# Substitutions in a helical minibinder against a toxin-antitoxin repressor

The target is a cytotoxic translational repressor from a Comamonadaceae toxin-antitoxin system, or possibly one domain of it: MAGGFRVVGRTDRFKKDFARLDAQQQQAVLECIRDLALNPIPTVRRYHCVSNKRPKVYSLDVFPNHSYKMTIQIEGSDVTLRRVGTHKSIDGNP

The starting design is a 79-residue minibinder: DEEIEEDEEDTIAWLIYTAVRLIKRIIREIRRRRARRRARAARRDEEDEEEEEKLIARLFSLMKLLKDLLRMYERQRRQ

Backbone model:
């Protein structure tokens, strides 16, 4: 079941990525993070697995135009915010 | 390169703090635009008014987001 997550942490890489974003991008990321707690996660986020190893890594779209992605690590219901950036940057190194 | 995960309370507090910071920034920009319009007194600037409308819409969206983040905090605290 995809959703209803607890947001429990951020990586140092996420902190750096977030700090580089402008105010509108930061707002969009906060909305994306809020959507992780919804059940299910809205389909517009295109939530999907990008690594099925440990930790499991998933990707979400930050904007409807798919220009920016956010990745998360999941253990059970607990989510750590992993990376955020352009889809090109994230797809190359989730 | 993977970092140690933060405490859950610190992460939620950061989300709330960030939303508040973004709200304050938008309010300051709206006030700045209104002050400039008053200084120009006799002229209407349609582009500036359109941009302020966008800022006001973002402000309402951020206030709604802050409400949602506070609800999320309450739910996680009870778990």
């Amino acid at each position: 079941m995809a959703g209803g997550f607890r947001v429990v942490g951020r990586t140092d890489r996420f902190k750096k990525d977030f700090a580089r974003l402008d105010a509108q991008q930061q707002q969009a990321v906060l909305e994306c993070i809020r959507d992780l707690a919804l059940n299910p996660i809205p389909t517009v986020r295109r939530y999907h697995c990008v690594s099925n190893k440990r930790p499991k890594v998933y990707s979400l779209d930050v904007f409807p135009n798919h220009s920016y992605k956010m990745t998360i690590q999941i253990e059970g219901s607990d989510v750590t915010l992993r990376r955020v950036g352009t889809h090109k940057s994230i797809d190359g190194n989730p | 390169d993977e970092e140690i995960e933060e405490d859950e309370e610190d992460t939620i507090a950061w989300l709330i703090y960030t939303a508040v910071r973004l709200i304050k920034r938008i309010i300051r920009e709206i006030r700045r635009r209104r002050a400039r319009r008053r200084a120009r007194a006799a002229r209407r600037d349609e582009e500036d008014e359109e941009e302020e409308e966008k800022l006001i819409a973002r402000l309402f969206s951020l206030m709604k987001l802050l409400k949602d983040l506070l609800r999320m905090y309450e739910r996680q605290r009870r778990q």

The site combines a target loop (Arg6 to Arg10) with a helical surface bearing hydrophobic Phe14, Phe18, Leu30 and Ile33 and polar Gln26, Gln27, Glu31 and Arg34. The binder lays two helices across it. All structures and outcomes are computed, and none has been tested experimentally. Substitutions refer to the binder, and each mutant is compared with the parent, the best design up to that point.

## 1. L15F and R21D

The L15F/R21D mutant is a poorer predicted binder than the starting design. In helix 1, Leu15 packs against target Ile33, and the larger Phe also reaches target Val7 and Leu81. Asp21, however, loses the hydrogen bond that the longer Arg makes to target Gln26, and binder Arg25 leaves target Ala23. These losses may outweigh the added packing, or the ring may fit poorly.

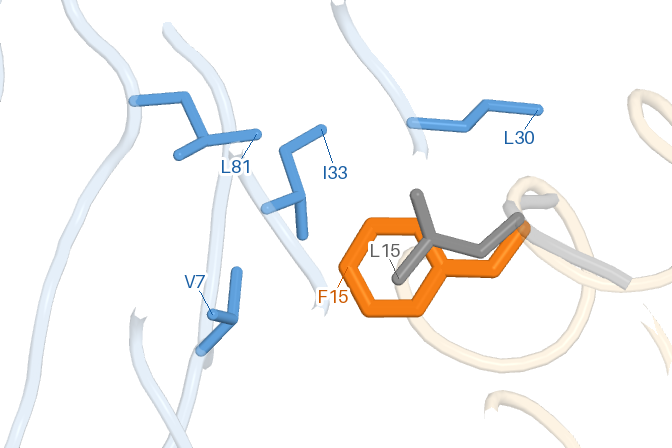
L15F beside target Val7, Leu30, Ile33 and Leu81, with the old side chain gray, the new one orange and target residues blue. Each close-up shows one of several predicted models, with close polar atoms joined by dashes; the text counts only contacts that most of the models share.

## 2. S61K and Q76D

Combining S61K with Q76D in helix 2 gives a mutant that underperforms in silico. Lys61 replaces serine's hydrogen bonds to target Gln27 and Glu31 with a salt bridge to Glu31. Asp76 still touches target Arg6 but lacks glutamine's hydrogen bonds to that loop. Binder Glu6 also loses its salt bridges to target Arg10 and Lys15, so the new charge pair may not repay the polar contacts given up.

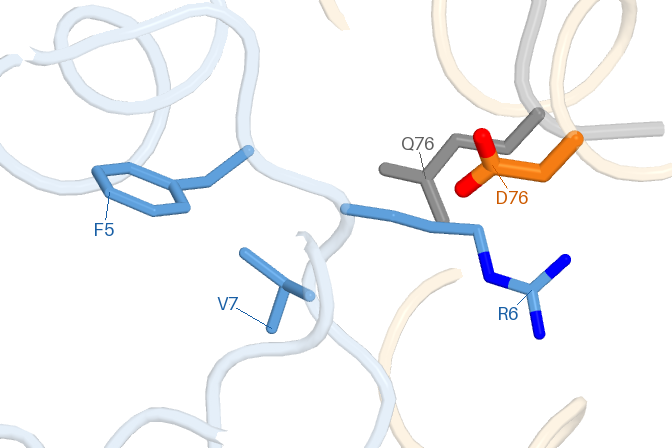
Q76D near target Phe5, Arg6 and Val7.

## 3. W14E and L15A

With W14E and L15A, the design is a poorer predicted binder. Binder Trp14 covers target Arg10, Phe14 and Phe18, whereas Glu retains only Arg10. Ala15 no longer reaches target Ile33 and just grazes Leu30. Both substitutions strip nonpolar bulk from a hydrophobic patch, which probably explains the decline.

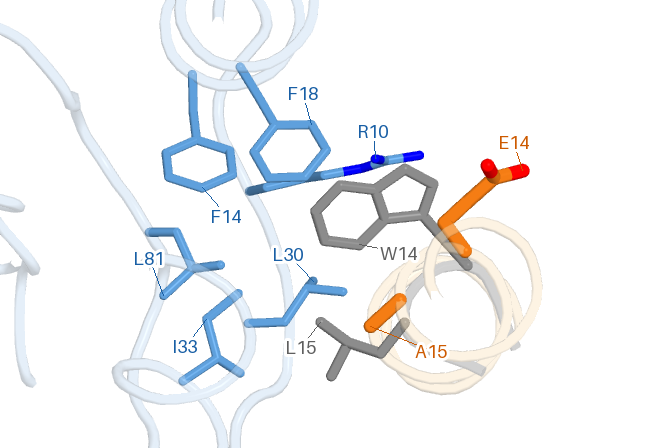
W14E and L15A with target Arg10, Phe14, Phe18, Leu30, Ile33 and Leu81.

## 4. K54R and L69F

The K54R/L69F mutant outperforms the parent in silico. Position 54 makes no lasting target contact with either side chain. Leu69 only brushes target Arg34, while Phe packs against both Arg34 and Leu30, making it the likelier contributor: a ring suits a leucine and the long arginine side chain alike. Binder Arg58 gains hydrogen bonds to target Gln27 as Ser61 loses its own. Both substitutions are carried forward.

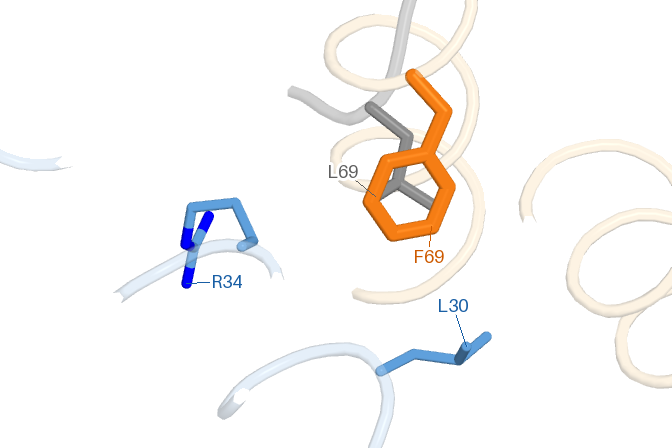
L69F beside target Leu30 and Arg34.

## 5. S61G and D68T

S61G with D68T performs on a par with the parent in silico and is not retained. Binder Ser61 is by now only marginally in contact, so Gly removes little. Thr68 gives up the aspartate's salt bridge and most of its packing with target Arg34, suggesting that this charge pair is dispensable here.

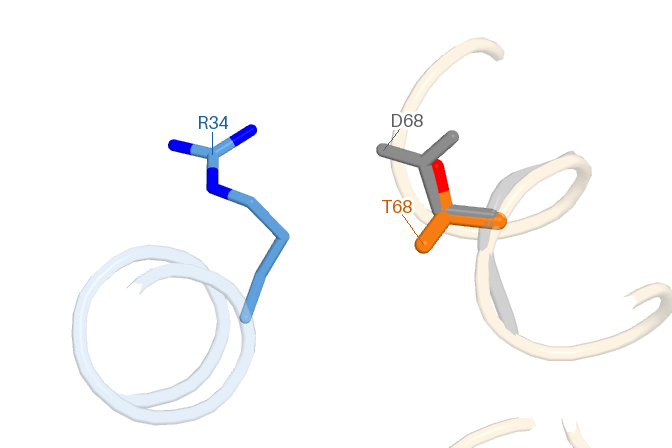
D68T next to target Arg34.

## 6. I27K, R58Q and S61G

Together, I27K, R58Q and S61G yield a poorer predicted binder. Gln58 keeps a backbone hydrogen bond and packing with target Gln27, but loses arginine's other hydrogen bond there and its contact with target Gln24. Gly61 again changes little. Binder position 27 has no steady target contact, though replacing Ile with Lys could disturb the binder's own packing. The cause remains unresolved.

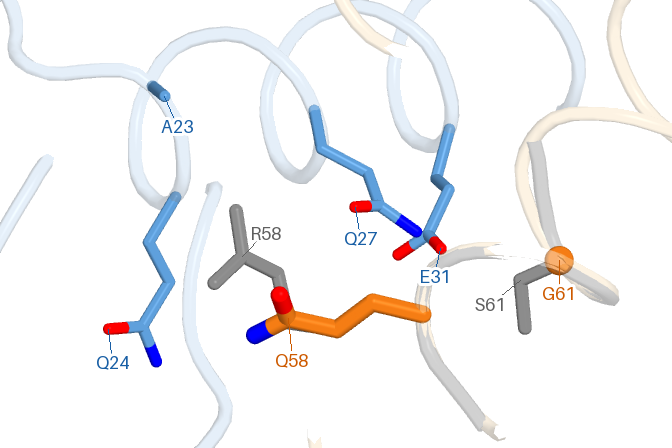
R58Q and S61G near target Ala23, Gln24, Gln27 and Glu31.

## 7. E8H, R43P and R58Q

The mutant carrying E8H, R43P and R58Q is a better predicted binder and becomes the parent. His8 loses glutamate's salt bridge to target Arg6 and its contacts with Val8, Gln58 only skims target Gln27, and position 43, in a binder loop, stays clear of the target. These contacts do not explain the gain. R58Q has now appeared in both a decline and an improvement, so the long Arg is evidently not required.

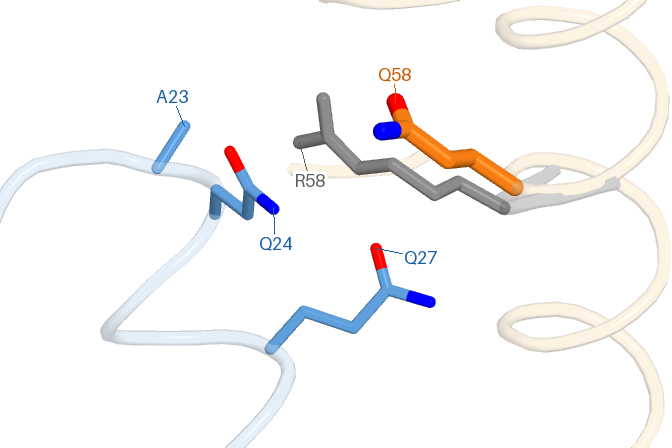
R58Q with target Ala23, Gln24 and Gln27.

## 8. E2D and L22E

Introducing E2D and L22E makes the design underperform in silico. In helix 1, Leu22 lies against target Ala23, Gln26 and Gln27, but Glu keeps only a faint contact with Ala23, and binder Arg25 loses its packing there. A carboxylate seems ill suited to covering these uncharged residues. Asp2 may add repulsion, since it lies near target Asp12.

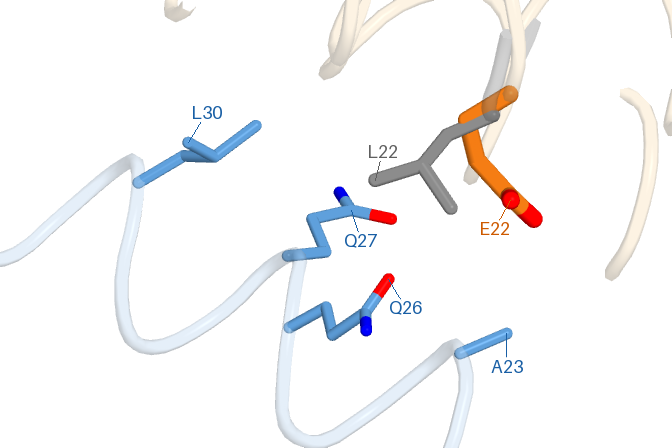
L22E beside target Ala23, Gln26, Gln27 and Leu30.

## 9. L62Y and D68E

L62Y paired with D68E produces a poorer predicted binder. Tyr62 preserves leucine's packing on target Gln27 and adds a hydrogen bond, but binder Leu22 loses contact with that same residue. Glu68 touches target Arg34 without forming the salt bridge. Because the D68T mutant tolerates losing that bridge, the bulkier ring at 62 is the more likely liability.

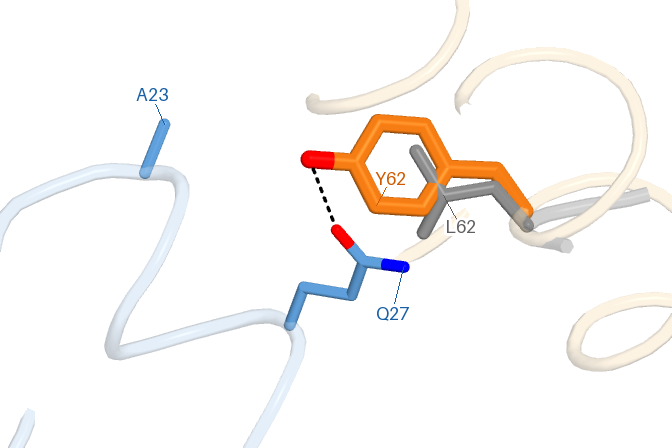
L62Y near target Ala23 and Gln27.

## 10. L15K and R21N

The L15K/R21N mutant underperforms the parent in silico. Lys15 brings a charge toward hydrophobic target Leu30 and Ile33 and hardly touches either, while Asn21 loses the hydrogen bond to target Gln26. Binder Thr11 also loses its hydrogen bond to the backbone of target Gly9. Positions 15 and 21 again change together, so their effects cannot be separated.

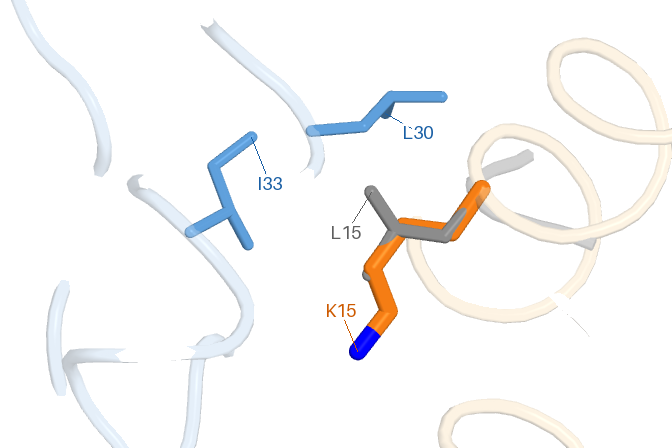
L15K facing target Leu30 and Ile33.

## 11. E2K and L65F

A poorer predicted binder results from E2K and L65F. Lys2 makes no stable target contact. In helix 2, Leu65 packs against target Leu30, Glu31 and Arg34, and Phe loses Glu31. Nearby, binder Phe69 comes away from target Leu30 and binder Asp68 loses its salt bridge, suggesting that another ring crowds this surface.

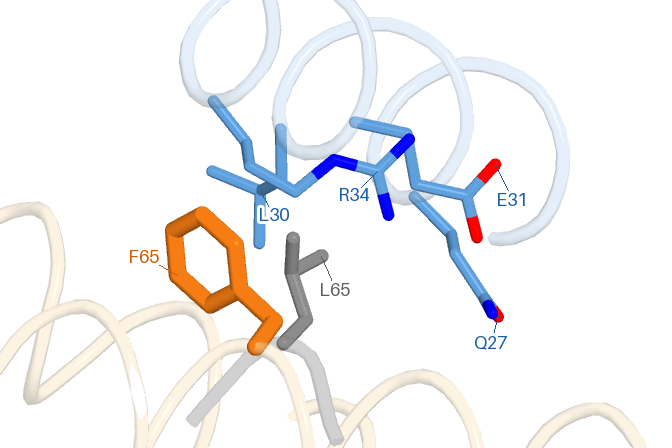
L65F among target Gln27, Leu30, Glu31 and Arg34.

## 12. E3A, T18I and Q76M

The E3A/T18I/Q76M mutant is a comparable predicted binder, and the parent stays. Position 3 lacks steady target contact before and after. Ile18, branched like Thr, packs against the same target residues, Phe18 and Leu30, so the hydroxyl appears unnecessary. Met76 gives up contact with target Arg6 at no evident net cost.

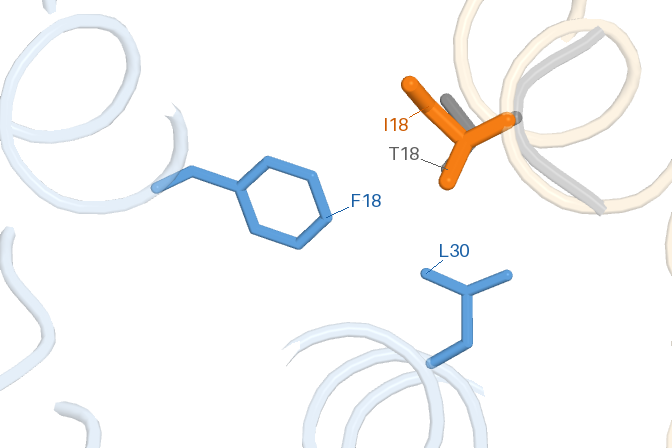
T18I against target Phe18 and Leu30.

## 13. Q58A and Q76D

Q58A and Q76D leave performance in silico essentially unchanged and are not adopted. Ala58 forms a backbone hydrogen bond with target Gln27, which needs no long side chain. Asp76 only grazes target Arg6, while binder Glu6 regains its salt bridge to target Arg10. The tolerance of Q76D here points toward S61K as the problem in mutant 2, although the parents differ.

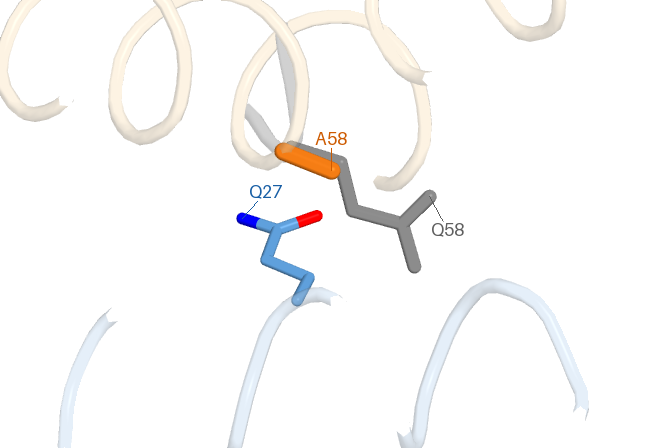
Q58A next to target Gln27.

## 14. T18V and L65E

With T18V and L65E, the mutant is a much poorer predicted binder. Val18 retains packing on target Phe18 and Leu30, as Ile does. Glu65 keeps leucine's partners and adds a hydrogen bond to the backbone of target Glu31, but places a negative charge near that acidic side chain and against target Leu30. Repulsion and the cost of burying a charge probably dominate. Binder Lys64 also approaches the like-charged target Arg34.

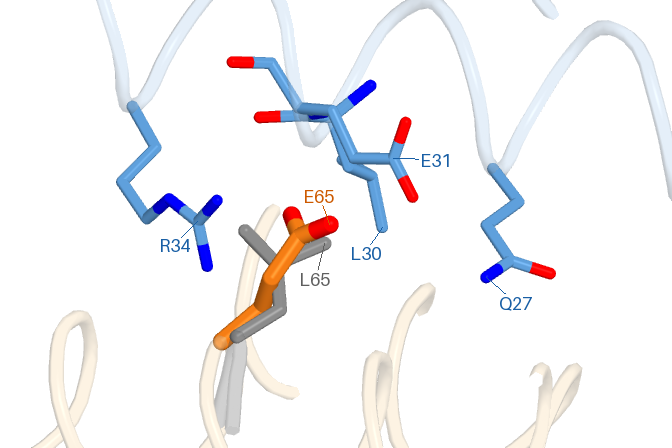
L65E with target Gln27, Leu30, Glu31 and Arg34.

## 15. D7A and A19S

D7A together with A19S outperforms the parent in silico, and both are kept. Ala7 lightly touches target Val8, where Asp has no steady contact, and position 19 merely brushes target Leu30 as either Ala or Ser. The main changes are nearby: binder Ile4 packs on target Val8, Thr11 packs on target Val7, and His8 hydrogen-bonds to the Val7 backbone. Removing a charge may let helix 1 settle against these valines.

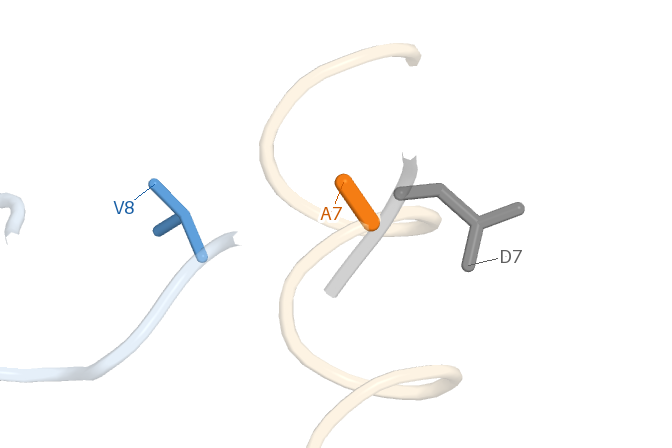
D7A near target Val8.

## 16. I4Y, T11V and W14Q

The I4Y/T11V/W14Q mutant underperforms in silico by a wide margin. Tyr4 loses isoleucine's contact with target Val8. Val11 packs along target Val7 to Arg10 but has no hydroxyl to bond with the Gly9 backbone. Gln14 hydrogen-bonds to target Arg10 yet abandons Phe14, Phe18 and Ile33. Binder His8 and Arg21 lose hydrogen bonds too. As with W14E, uncovering the hydrophobic patch is a plausible major cost, though it is not isolated.

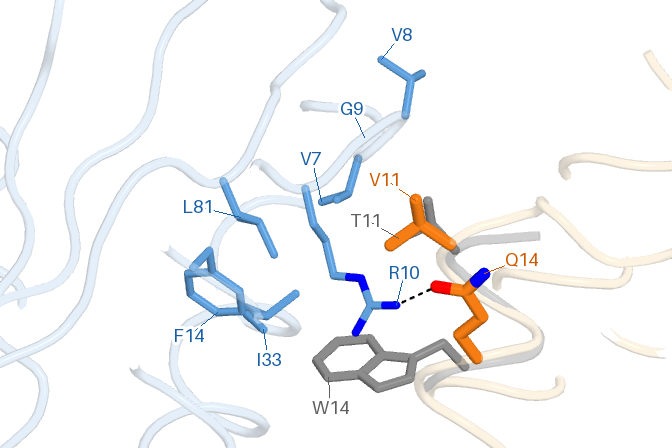
T11V and W14Q with target Val7, Val8, Gly9, Arg10, Phe14, Ile33 and Leu81.

## 17. Q58Y and L62H

Substituting Q58Y and L62H gives a poorer predicted binder. Tyr58 loses the backbone hydrogen bond to target Gln27 and sits only loosely by Gln24 and Gln27. His62, like Tyr before it, packs on target Gln27 and adds a hydrogen bond. Neither mutant benefits overall, which suggests that Leu fits here better than a polar ring.

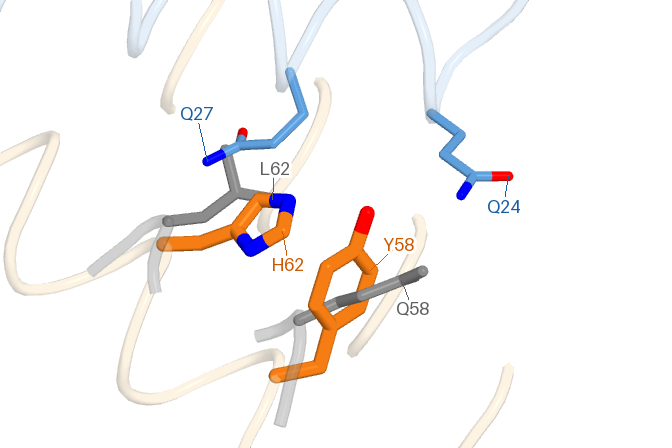
Q58Y and L62H beside target Gln24 and Gln27.

## The best design and what the target favors

The best design is mutant 15, which carries D7A, E8H, A19S, R43P, K54R, R58Q and L69F. It is a far better predicted binder than the starting design, and its interface is modelled with confidence.

Its sequence is: DEEIEEAHEDTIAWLIYTSVRLIKRIIREIRRRRARRRARAAPRDEEDEEEEERLIAQLFSLMKLLKDFLRMYERQRRQ

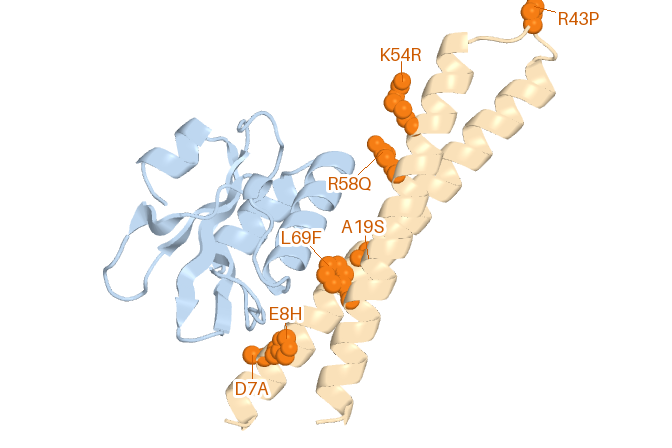
The final complex, with the target pale blue, the binder pale orange and side chains that differ from the start as orange spheres.

Every mutant combines substitutions, so preferences at single positions are inferences. The predictions favor hydrophobic coverage of target Phe14, Phe18, Leu30 and Ile33. In binder helix 1, this means a large aromatic Trp14, an aliphatic Leu15 and a branched Thr or Ile at 18, with Leu22 over target Ala23, Gln26 and Gln27. In helix 2, they favor Leu62 against target Gln27, and Leu65 and Phe69 across target Leu30 and Arg34.

Around this core, the favored design has binder Ile4, Ala7, His8 and Thr11 along the target loop, with His8 and Thr11 bonding to its backbone, and a long Arg21 reaching target Gln26. Binder positions 58, 68 and 76 each tolerate some replacements.

The predictions disfavor charged or polar replacements at binder positions 14, 15, 22 and 65, especially an acid at 65 beside target Glu31, and rings in place of Leu15, Leu62 or Leu65. An added hydrogen bond or salt bridge does not appear to compensate for a poorer hydrophobic fit.